# Substitutions at the interface between a minibinder and a bacterial DUF5615 protein

The target is a bacterial DUF5615 domain-containing protein, and the sequence used here may be a single domain of it. The binding site consists mostly of loops, which offer exposed backbone, charged side chains and a hydrophobic patch.

Target sequence: MARLFADENFPLRVVEALRRLGHDVLTIADVGQAGRSLTDEAVLGLATADDRTVMTLNRKHFVRLHAAGLSHAGIIVCSLDLDFHEQAERIQAAIIAHTPLAGRLIRVNRPAIP

The binder is an 89-residue minibinder that meets this site with its fourth and fifth helices.

Starting binder sequence: SKEELLKYLEENPEYAMKIANRVAKEDFPEKKLRKLAKLLKSKDIRKLVKKRFRNFLENLVDFAEDASPEEVEKAYEEFFKNLFARILQ

Computed backbone of the complex, before any changes:
């Protein structure tokens, strides 16, 4: 079980799949910020204050935040993937493989097509 | 280049708007459509939509390298389904 925070662009179907796998997942709406255009810095700050790993599709910006040395409870950057169940399973596998997540940036990508 | 394709798609949203309208009509009840229309009048929500759409296009140009036209269309559909559902929360 991991404590996760889904960015605004993160698919709700993947959030639901991760919750079914037993993870504690909050969204922007769950913390009362629905409809707000938050900066990526603010999203990372909200998640970090509650000891949660951010999940996002905004890869370039969050990679830059991590490279800038910001303290955080973990960042998972994902590629676009239409297989929501498999994406959730890959996220779970990455969490297991890289625990503890604090300070780490982890990439979960759609599998390459040979 | 991917940057050129991204800029073109961002500046030429007619295809995306067609799919957005279809998703709204097919996937959401009329009560929620009225709520969505009201929420989209907000400048904050329009800024959020613009930011989310640009991020989607950044991911789409990579996704499309290995995707059929049908998979690309489905990616747009899933994007708008998720976007509208998040706005209506």

All structures and changes in binding come from computation, not experiment. Each round alters the parent sequence, meaning the best design so far, and is compared with it. Substitutions are carried forward only where stated. Target residues are always labelled as such, and all others belong to the binder.

## Contacts along helices 4 and 5

Round 1 makes Lys47→Gln, which is predicted to leave binding about the same. In helix 4, the lysine only grazes target Ser37, and the glutamine has no lasting contact, so there appears to be little to lose.

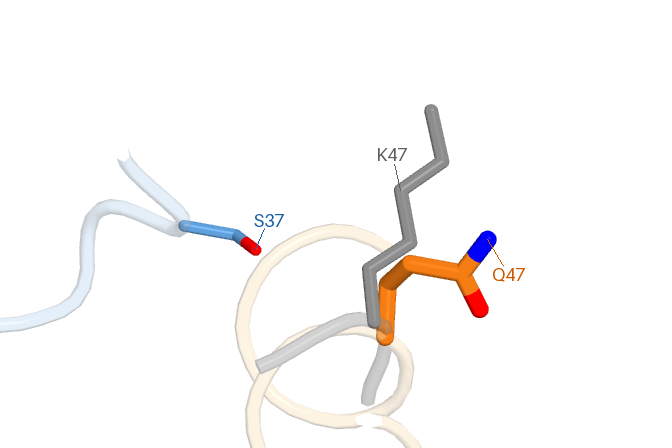
Lys47→Gln beside target Ser37, with the old side chain in gray, the new one in orange and the target in blue. These views use one predicted model apiece and draw its polar contacts as dashes; a bond that most other predictions lack is treated as absent in the text.

Round 2 combines Phe63→Leu with Arg86→Glu, and the variant is predicted to bind far worse. In the parent sequence, Phe63 of helix 4 rests against target Leu80, Leu82 and Arg110, while Arg86 of helix 5 hydrogen-bonds to the backbone of target Asp7, Glu8 and Phe10. The variant cannot be placed reliably on the target. Leucine offers less packing surface, and glutamate cannot donate hydrogen bonds as arginine does, so either could be responsible.

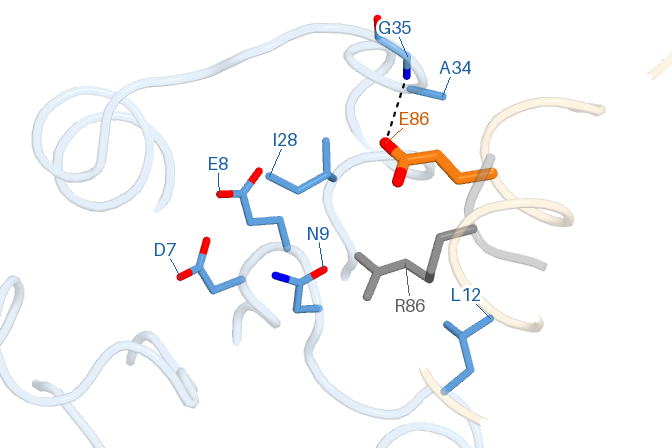
Arg86→Glu among target Asp7, Glu8, Asn9 and Leu12.

In round 3, Glu71→Ala and Ala75→Pro are predicted to diminish binding greatly. Both original residues lie in helix 5 and only brush the target, near its Leu82, and the variant has no dependable binding position. Such light contacts hardly explain the loss. Proline lacks a backbone amide hydrogen and may distort the helix, although it is not tested alone.

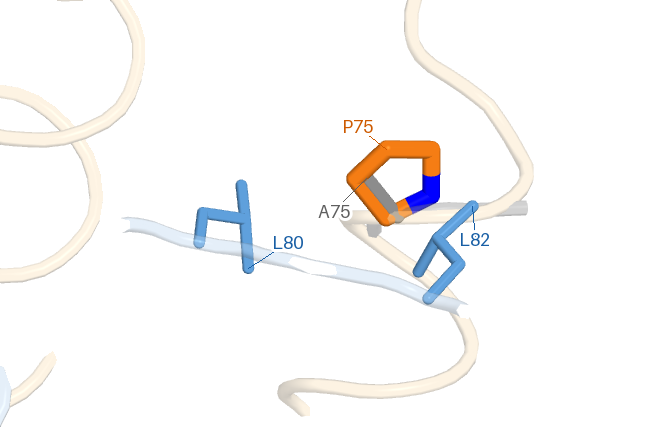
Ala75→Pro near target Leu80 and Leu82, with the variant superimposed on the earlier design's pose.

Round 4 pairs Lys74→Asp with Glu78→Tyr, and predicted binding is much worse. Within helix 5, Lys74 lies against target Leu82, which the shorter aspartate scarcely reaches. Glu78 contacts target Leu82 and Phe84, whereas the tyrosine meets target Pro11, Arg13 and Phe84 and hydrogen-bonds to that arginine's backbone. These additions may fail to offset the reduced coverage of target Leu82.

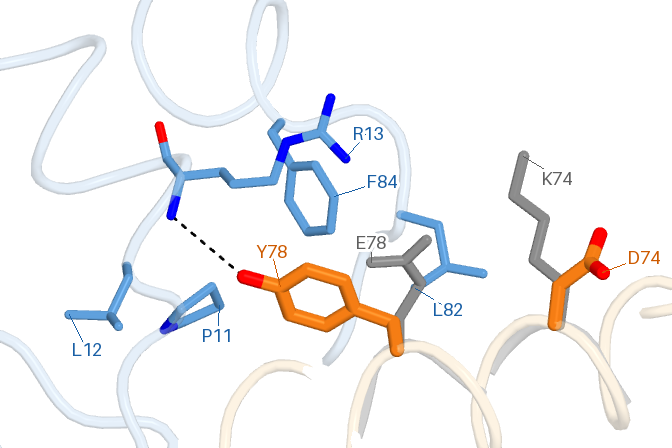
Glu78→Tyr and Lys74→Asp with target Pro11, Arg13, Leu82 and Phe84.

Round 5 introduces Lys35→Tyr and Asn82→Asp, which together are predicted to boost binding greatly. Both enter the parent sequence. Position 35, in helix 3, has no persistent target contact with either side chain. In helix 5, Asn82 hydrogen-bonds to the backbone of target Phe10 and Leu12 and touches target Pro11, while the aspartate keeps only the bond to target Leu12. Elsewhere, Asn55 gains packing against target Asn9, Arg86 loses its bond to target Asp7, and Gln89 loosens from target Ala29.

The contacts alone do not explain the gain. Target Leu12 sits at the start of a helix, where exposed backbone amides often suit a negative charge, so aspartate may be the better partner. A contribution from Tyr35 cannot be excluded.

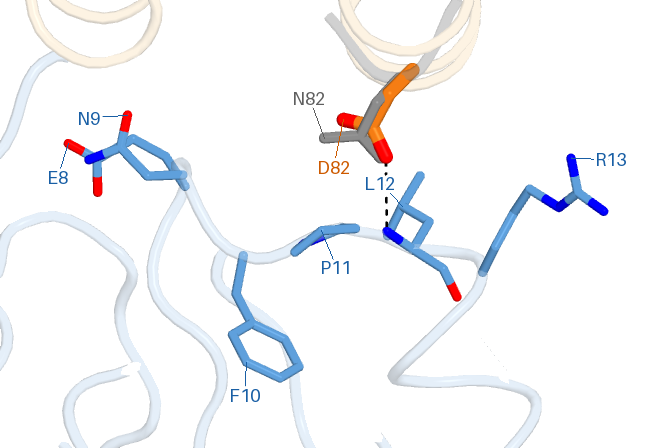
Asn82→Asp next to target Phe10, Pro11, Leu12 and Arg13.

## The target's loop backbone and the interface rim

With Asn59→Ser and Gln89→Asn, the round 6 variant is predicted to bind worse. Asn59 in helix 4 hydrogen-bonds to the backbone of target Leu57 and leans on target Leu80, and serine retains only the latter contact. The terminal residue 89 makes marginal contact in either form. The likelier cause is that serine is too short to reach the backbone, though the substitutions are not separated.

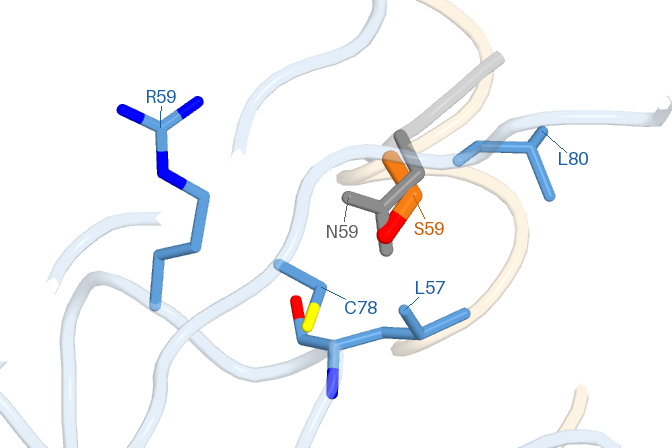
Asn59→Ser near target Leu57, Arg59 and Leu80.

Round 7 tests Tyr15→Phe with Lys74→Gln and gives essentially no change in predicted binding. Position 15, in helix 2, has no stable contact before or after. Gln74 lies against target Leu82 as the lysine does, which suggests that reach matters more here than positive charge.

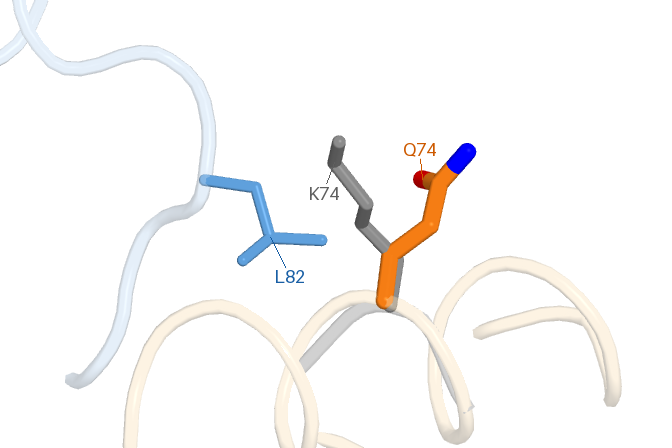
Lys74→Gln alongside target Leu82.

Glu71→Gln and Arg86→Phe, in round 8, are predicted to diminish binding sharply. Position 71 remains in faint contact with target Leu82. The phenylalanine settles against target Glu8, Ile28 and Ala34, but gives up the arginine's hydrogen bond to the backbone of target Phe10 and its packing against target Leu12. Leu48 and Glu78 also lose packing, while Arg52 and Asp66 gain hydrogen bonds. A nonpolar ring is plausibly a poor replacement for a hydrogen-bond donor beside this acidic loop.

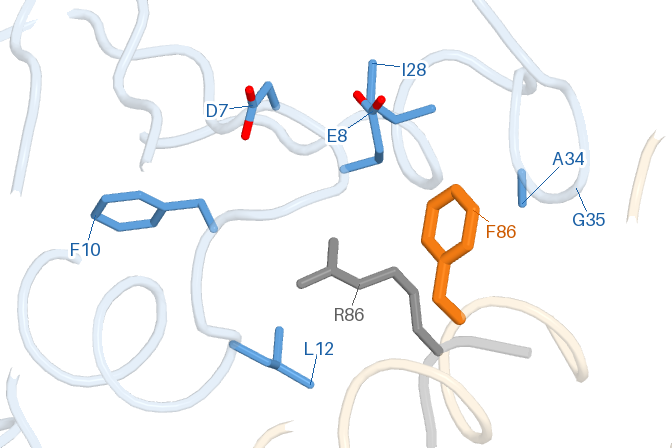
Arg86→Phe with target Glu8, Phe10, Leu12, Ile28 and Ala34.

Round 9 makes Arg52→Ala and Asp66→Ser, and the design is predicted to bind worse. Both sit in helix 4. Arg52 lies along target Glu8 and bonds to its backbone, whereas alanine offers only a bond from its own backbone to target Asn9. Ser66 gains a hydrogen bond to target Arg110, which the aspartate only skims. Removing the arginine side chain probably outweighs that gain, and Lys47, Leu48 and Glu78 lose packing as well.

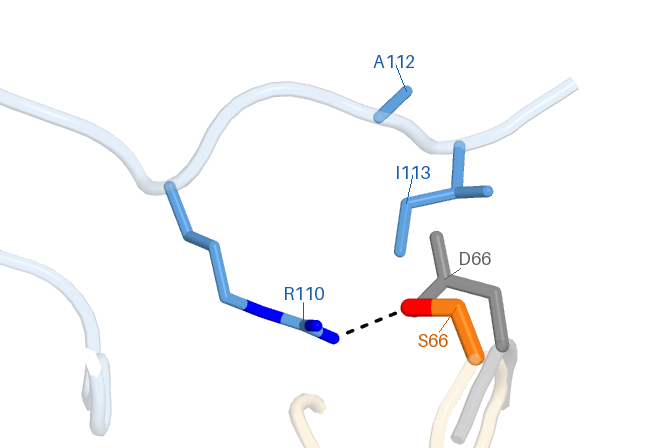
Asp66→Ser near target Arg110, Ala112 and Ile113.

## The middle of helix 4

Round 10 makes the single substitution Asn55→Leu, which is predicted to boost binding and joins the parent sequence. The asparagine sits against target Asn9 and Asn58, and leucine keeps both contacts while also reaching target Leu57. Nearby, Arg52 gains packing against target Asn9 and Phe56 against target Leu80, and the salt bridge to target Glu8 passes from Lys51 to Arg86. A branched nonpolar side chain seems to fill this space better, despite its polar neighbours.

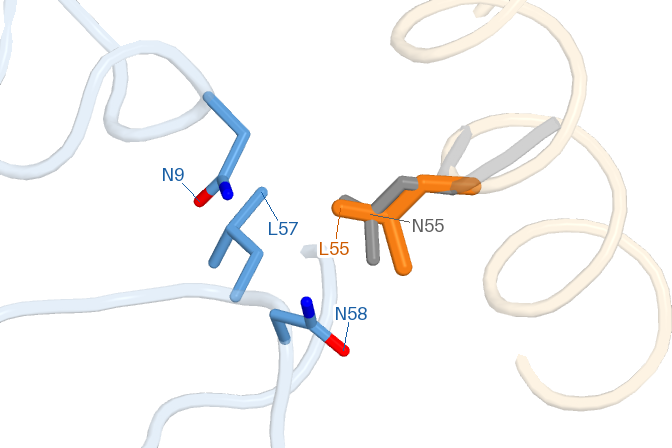
Asn55→Leu with target Asn9, Leu57 and Asn58.

For Asn59→Trp plus Phe63→Met in round 11, the prediction is far worse binding. The parent sequence uses Asn59 to bond to the backbone of target Leu57, and Phe63 to cover target Leu80, Leu82 and Arg110. No trustworthy arrangement emerges for the variant. Tryptophan may be too bulky for the asparagine's place, and flexible methionine may not reproduce the ring's packing.

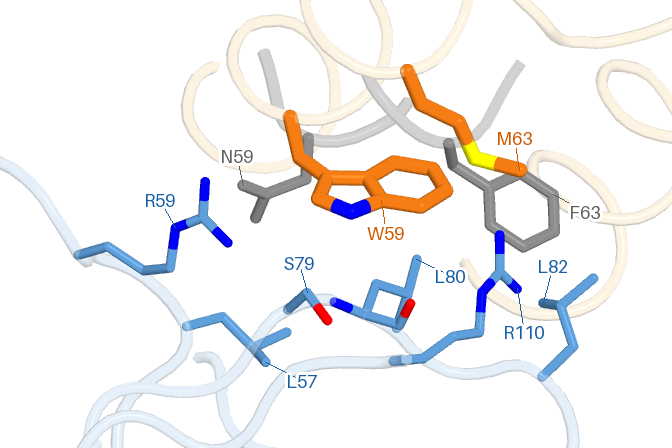
Asn59→Trp and Phe63→Met among target Leu57, Leu80, Leu82 and Arg110.

## Around target Glu8 and Asn9

Round 12 brings Lys74→Arg together with Arg86→Tyr, and the pair is predicted to diminish binding greatly. Arg74 still contacts target Leu82 and adds a bond to its backbone, but puts positive charge close to target Arg13. Tyr86 rests on target Glu8, Ile28 and Ala34, without the arginine's salt bridge to target Glu8 or its bonds to the backbone of target Asp7, Glu8 and Phe10. The resemblance to round 8 implicates position 86, although repulsion at position 74 may add to the loss.

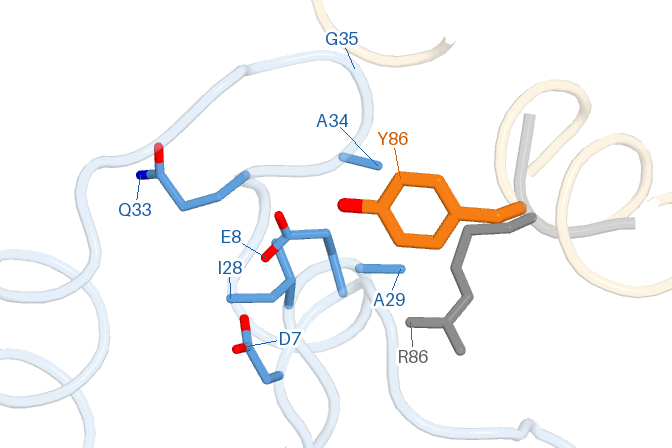
Arg86→Tyr near target Asp7, Glu8, Ile28 and Ala34.

In round 13, Arg52→Gln alone is predicted to diminish binding. Glutamine still touches target Glu8, but loses the bond to its backbone and the contact with target Asn9. Among other shifts, the Arg86 salt bridge and some packing by Phe56 and Glu78 disappear. As with alanine in round 9, the replacement appears to lack the length and positive charge that suit this loop.

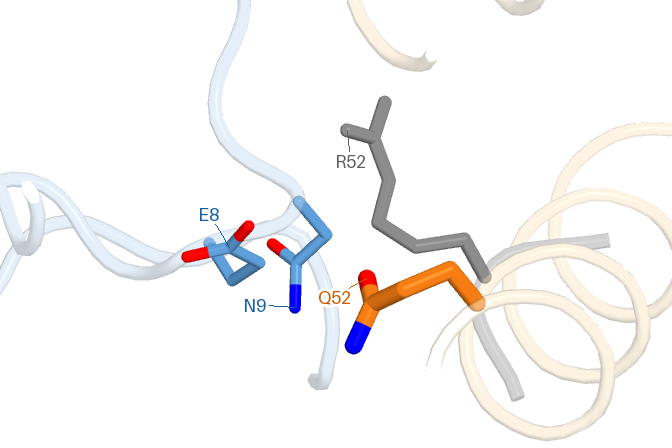
Arg52→Gln beside target Glu8 and Asn9.

The round 14 variant carries Leu55→Gln and Leu60→Tyr and is predicted to bind much worse. Leu55 nestles against target Asn9, Leu57 and Asn58, while Leu60, also in helix 4, only just reaches target Leu80. The variant's placement is too uncertain to assign new contacts. Glutamine may forfeit nonpolar packing, and the larger tyrosine may disturb the binder's own fold.

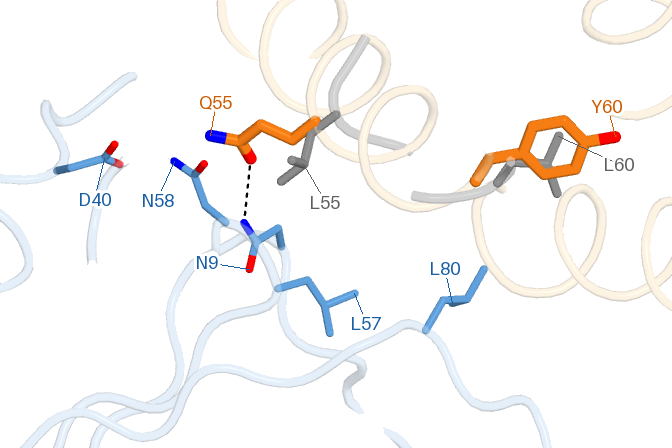
Leu55→Gln and Leu60→Tyr with target Asn9, Leu57, Asn58 and Leu80.

Round 15 tries Ala75→Trp with Arg86→Tyr, and predicted binding falls steeply. In the parent sequence, Ala75 now fits against target Leu82, and Arg86 bonds to the loop around target Glu8. The variant yields no reliable complex. Tryptophan may crowd the interface, but the arginine's removal could account for the loss by itself.

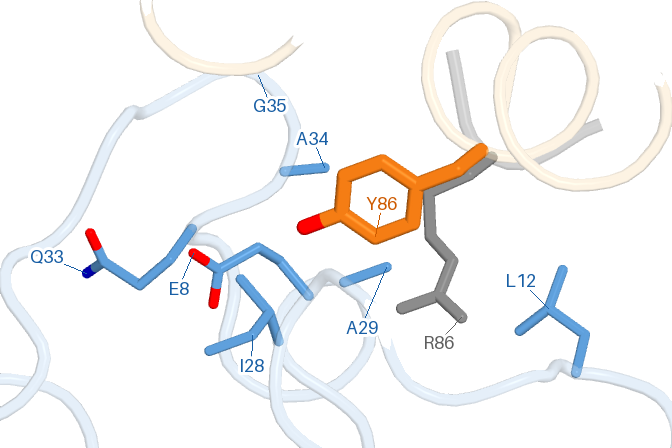
Arg86→Tyr among target Glu8, Leu12, Ile28 and Ala34.

## Around target Leu12 and Arg13

Asp82→Met, the only substitution in round 16, is predicted to diminish binding greatly. Methionine exchanges the hydrogen bond to the backbone of target Leu12 for contact with target Pro11, and Leu48 and Arg86 lose packing. Both asparagine and aspartate make that bond, so the site appears to need a short polar acceptor. This supports a role for position 82 without settling its share of the round 5 gain.

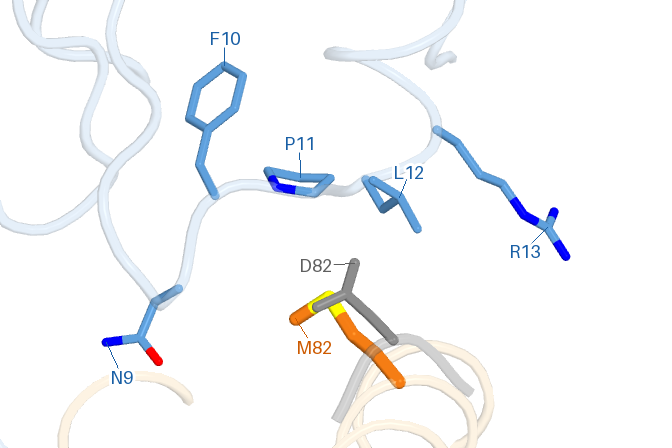
Asp82→Met next to target Pro11, Leu12 and Arg13.

Round 17 combines Asp66→Asn and Glu78→Arg, giving a design predicted to bind far worse. Position 66 trades contact with target Ile113 for a bond from its backbone to target Arg110. Arg78 stays against target Leu82 and Phe84 and bonds to the leucine's backbone, but the glutamate's salt bridge to target Arg13 is gone, as is the packing by Ala75. Charge reversal is the more plausible cause, consistent with round 4, which also removes this glutamate.

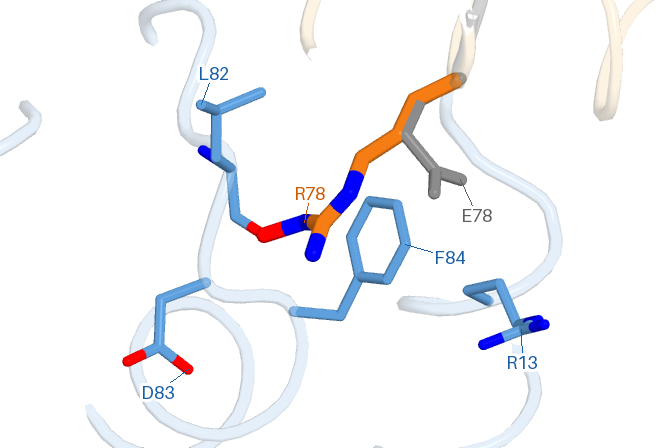
Glu78→Arg with target Arg13, Leu82 and Phe84.

## Helix 4 at target Leu57 and Arg110

In round 18, Leu55→Ser is predicted to diminish binding. Serine hydrogen-bonds to target Asn9 but surrenders the leucine's packing against target Asn9, Leu57 and Asn58. Together with round 10, this suggests that filling the space is worth more here than a polar contact.

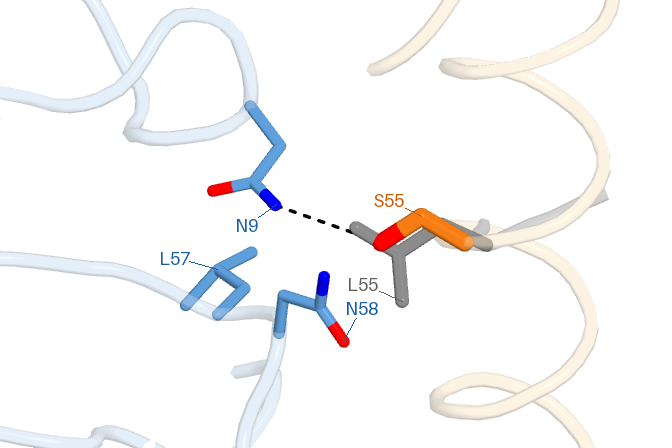
Leu55→Ser beside target Asn9, Leu57 and Asn58.

Round 19 makes Asp66→Thr, and predicted binding holds about level. Threonine leaves target Ile113 and hydrogen-bonds to target Arg110 through both its backbone and its side chain. The new bonds may simply balance the lost contact, or gain little in competition with water.

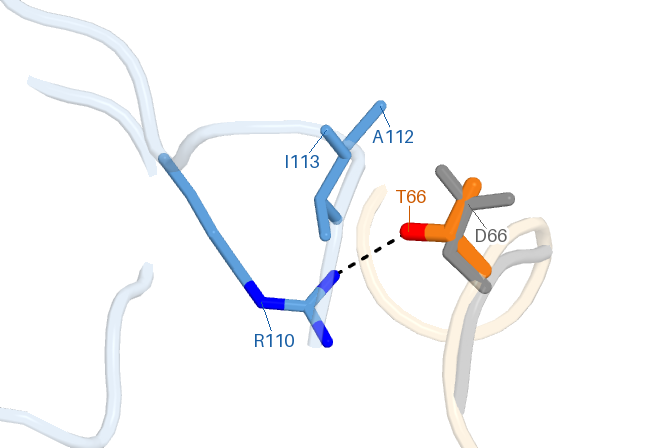
Asp66→Thr near target Arg110, Ala112 and Ile113.

## The interface as a whole

The best design is the parent sequence established in round 10, carrying Lys35→Tyr, Asn55→Leu and Asn82→Asp. It is predicted to bind far better than the starting design, and its interface is modelled with confidence.

Final binder sequence: SKEELLKYLEENPEYAMKIANRVAKEDFPEKKLRYLAKLLKSKDIRKLVKKRFRLFLENLVDFAEDASPEEVEKAYEEFFKDLFARILQ

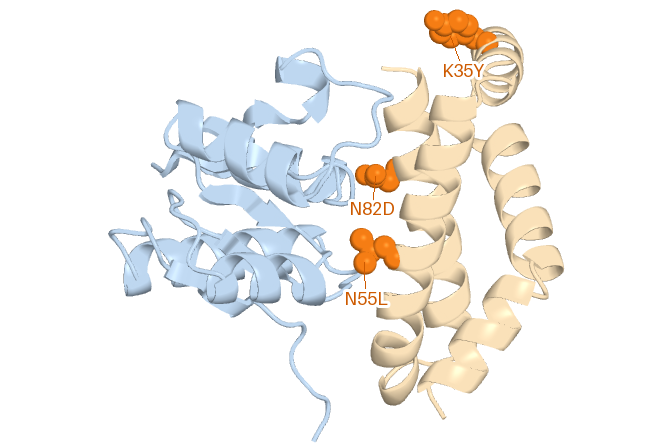
The whole final complex, with the target in pale blue, the binder in pale orange and the side chains that differ from the start as orange spheres.

On helix 5, the predictions favor polar side chains matched to the target's backbone and charges. These are arginine at 86 for the loop around target Glu8, a short acceptor such as aspartate at 82 for the backbone of target Leu12, and glutamate at 78 for target Arg13. On helix 4, they favor arginine at 52 beside target Glu8, leucine at 55 against target Asn9, Leu57 and Asn58, asparagine at 59 for the backbone of target Leu57, and phenylalanine at 63 over target Leu80 and Leu82. Single substitutions support the choices at 52, 55 and 82, while the rest are inferred from pairs. Leu48, Lys51, Phe56 and Asp62 also contact the target but remain untested.

Glutamine at 47 or 74 and threonine at 66 appear to be tolerated. The predictions argue against aromatic or acidic residues at 86, methionine at 82, shorter side chains at 52, polar ones at 55, removal of the negative charge at 78, and proline or tryptophan at 75. Overall, they favor adding nonpolar packing where it preserves the binder's hydrogen bonds to the target's backbone.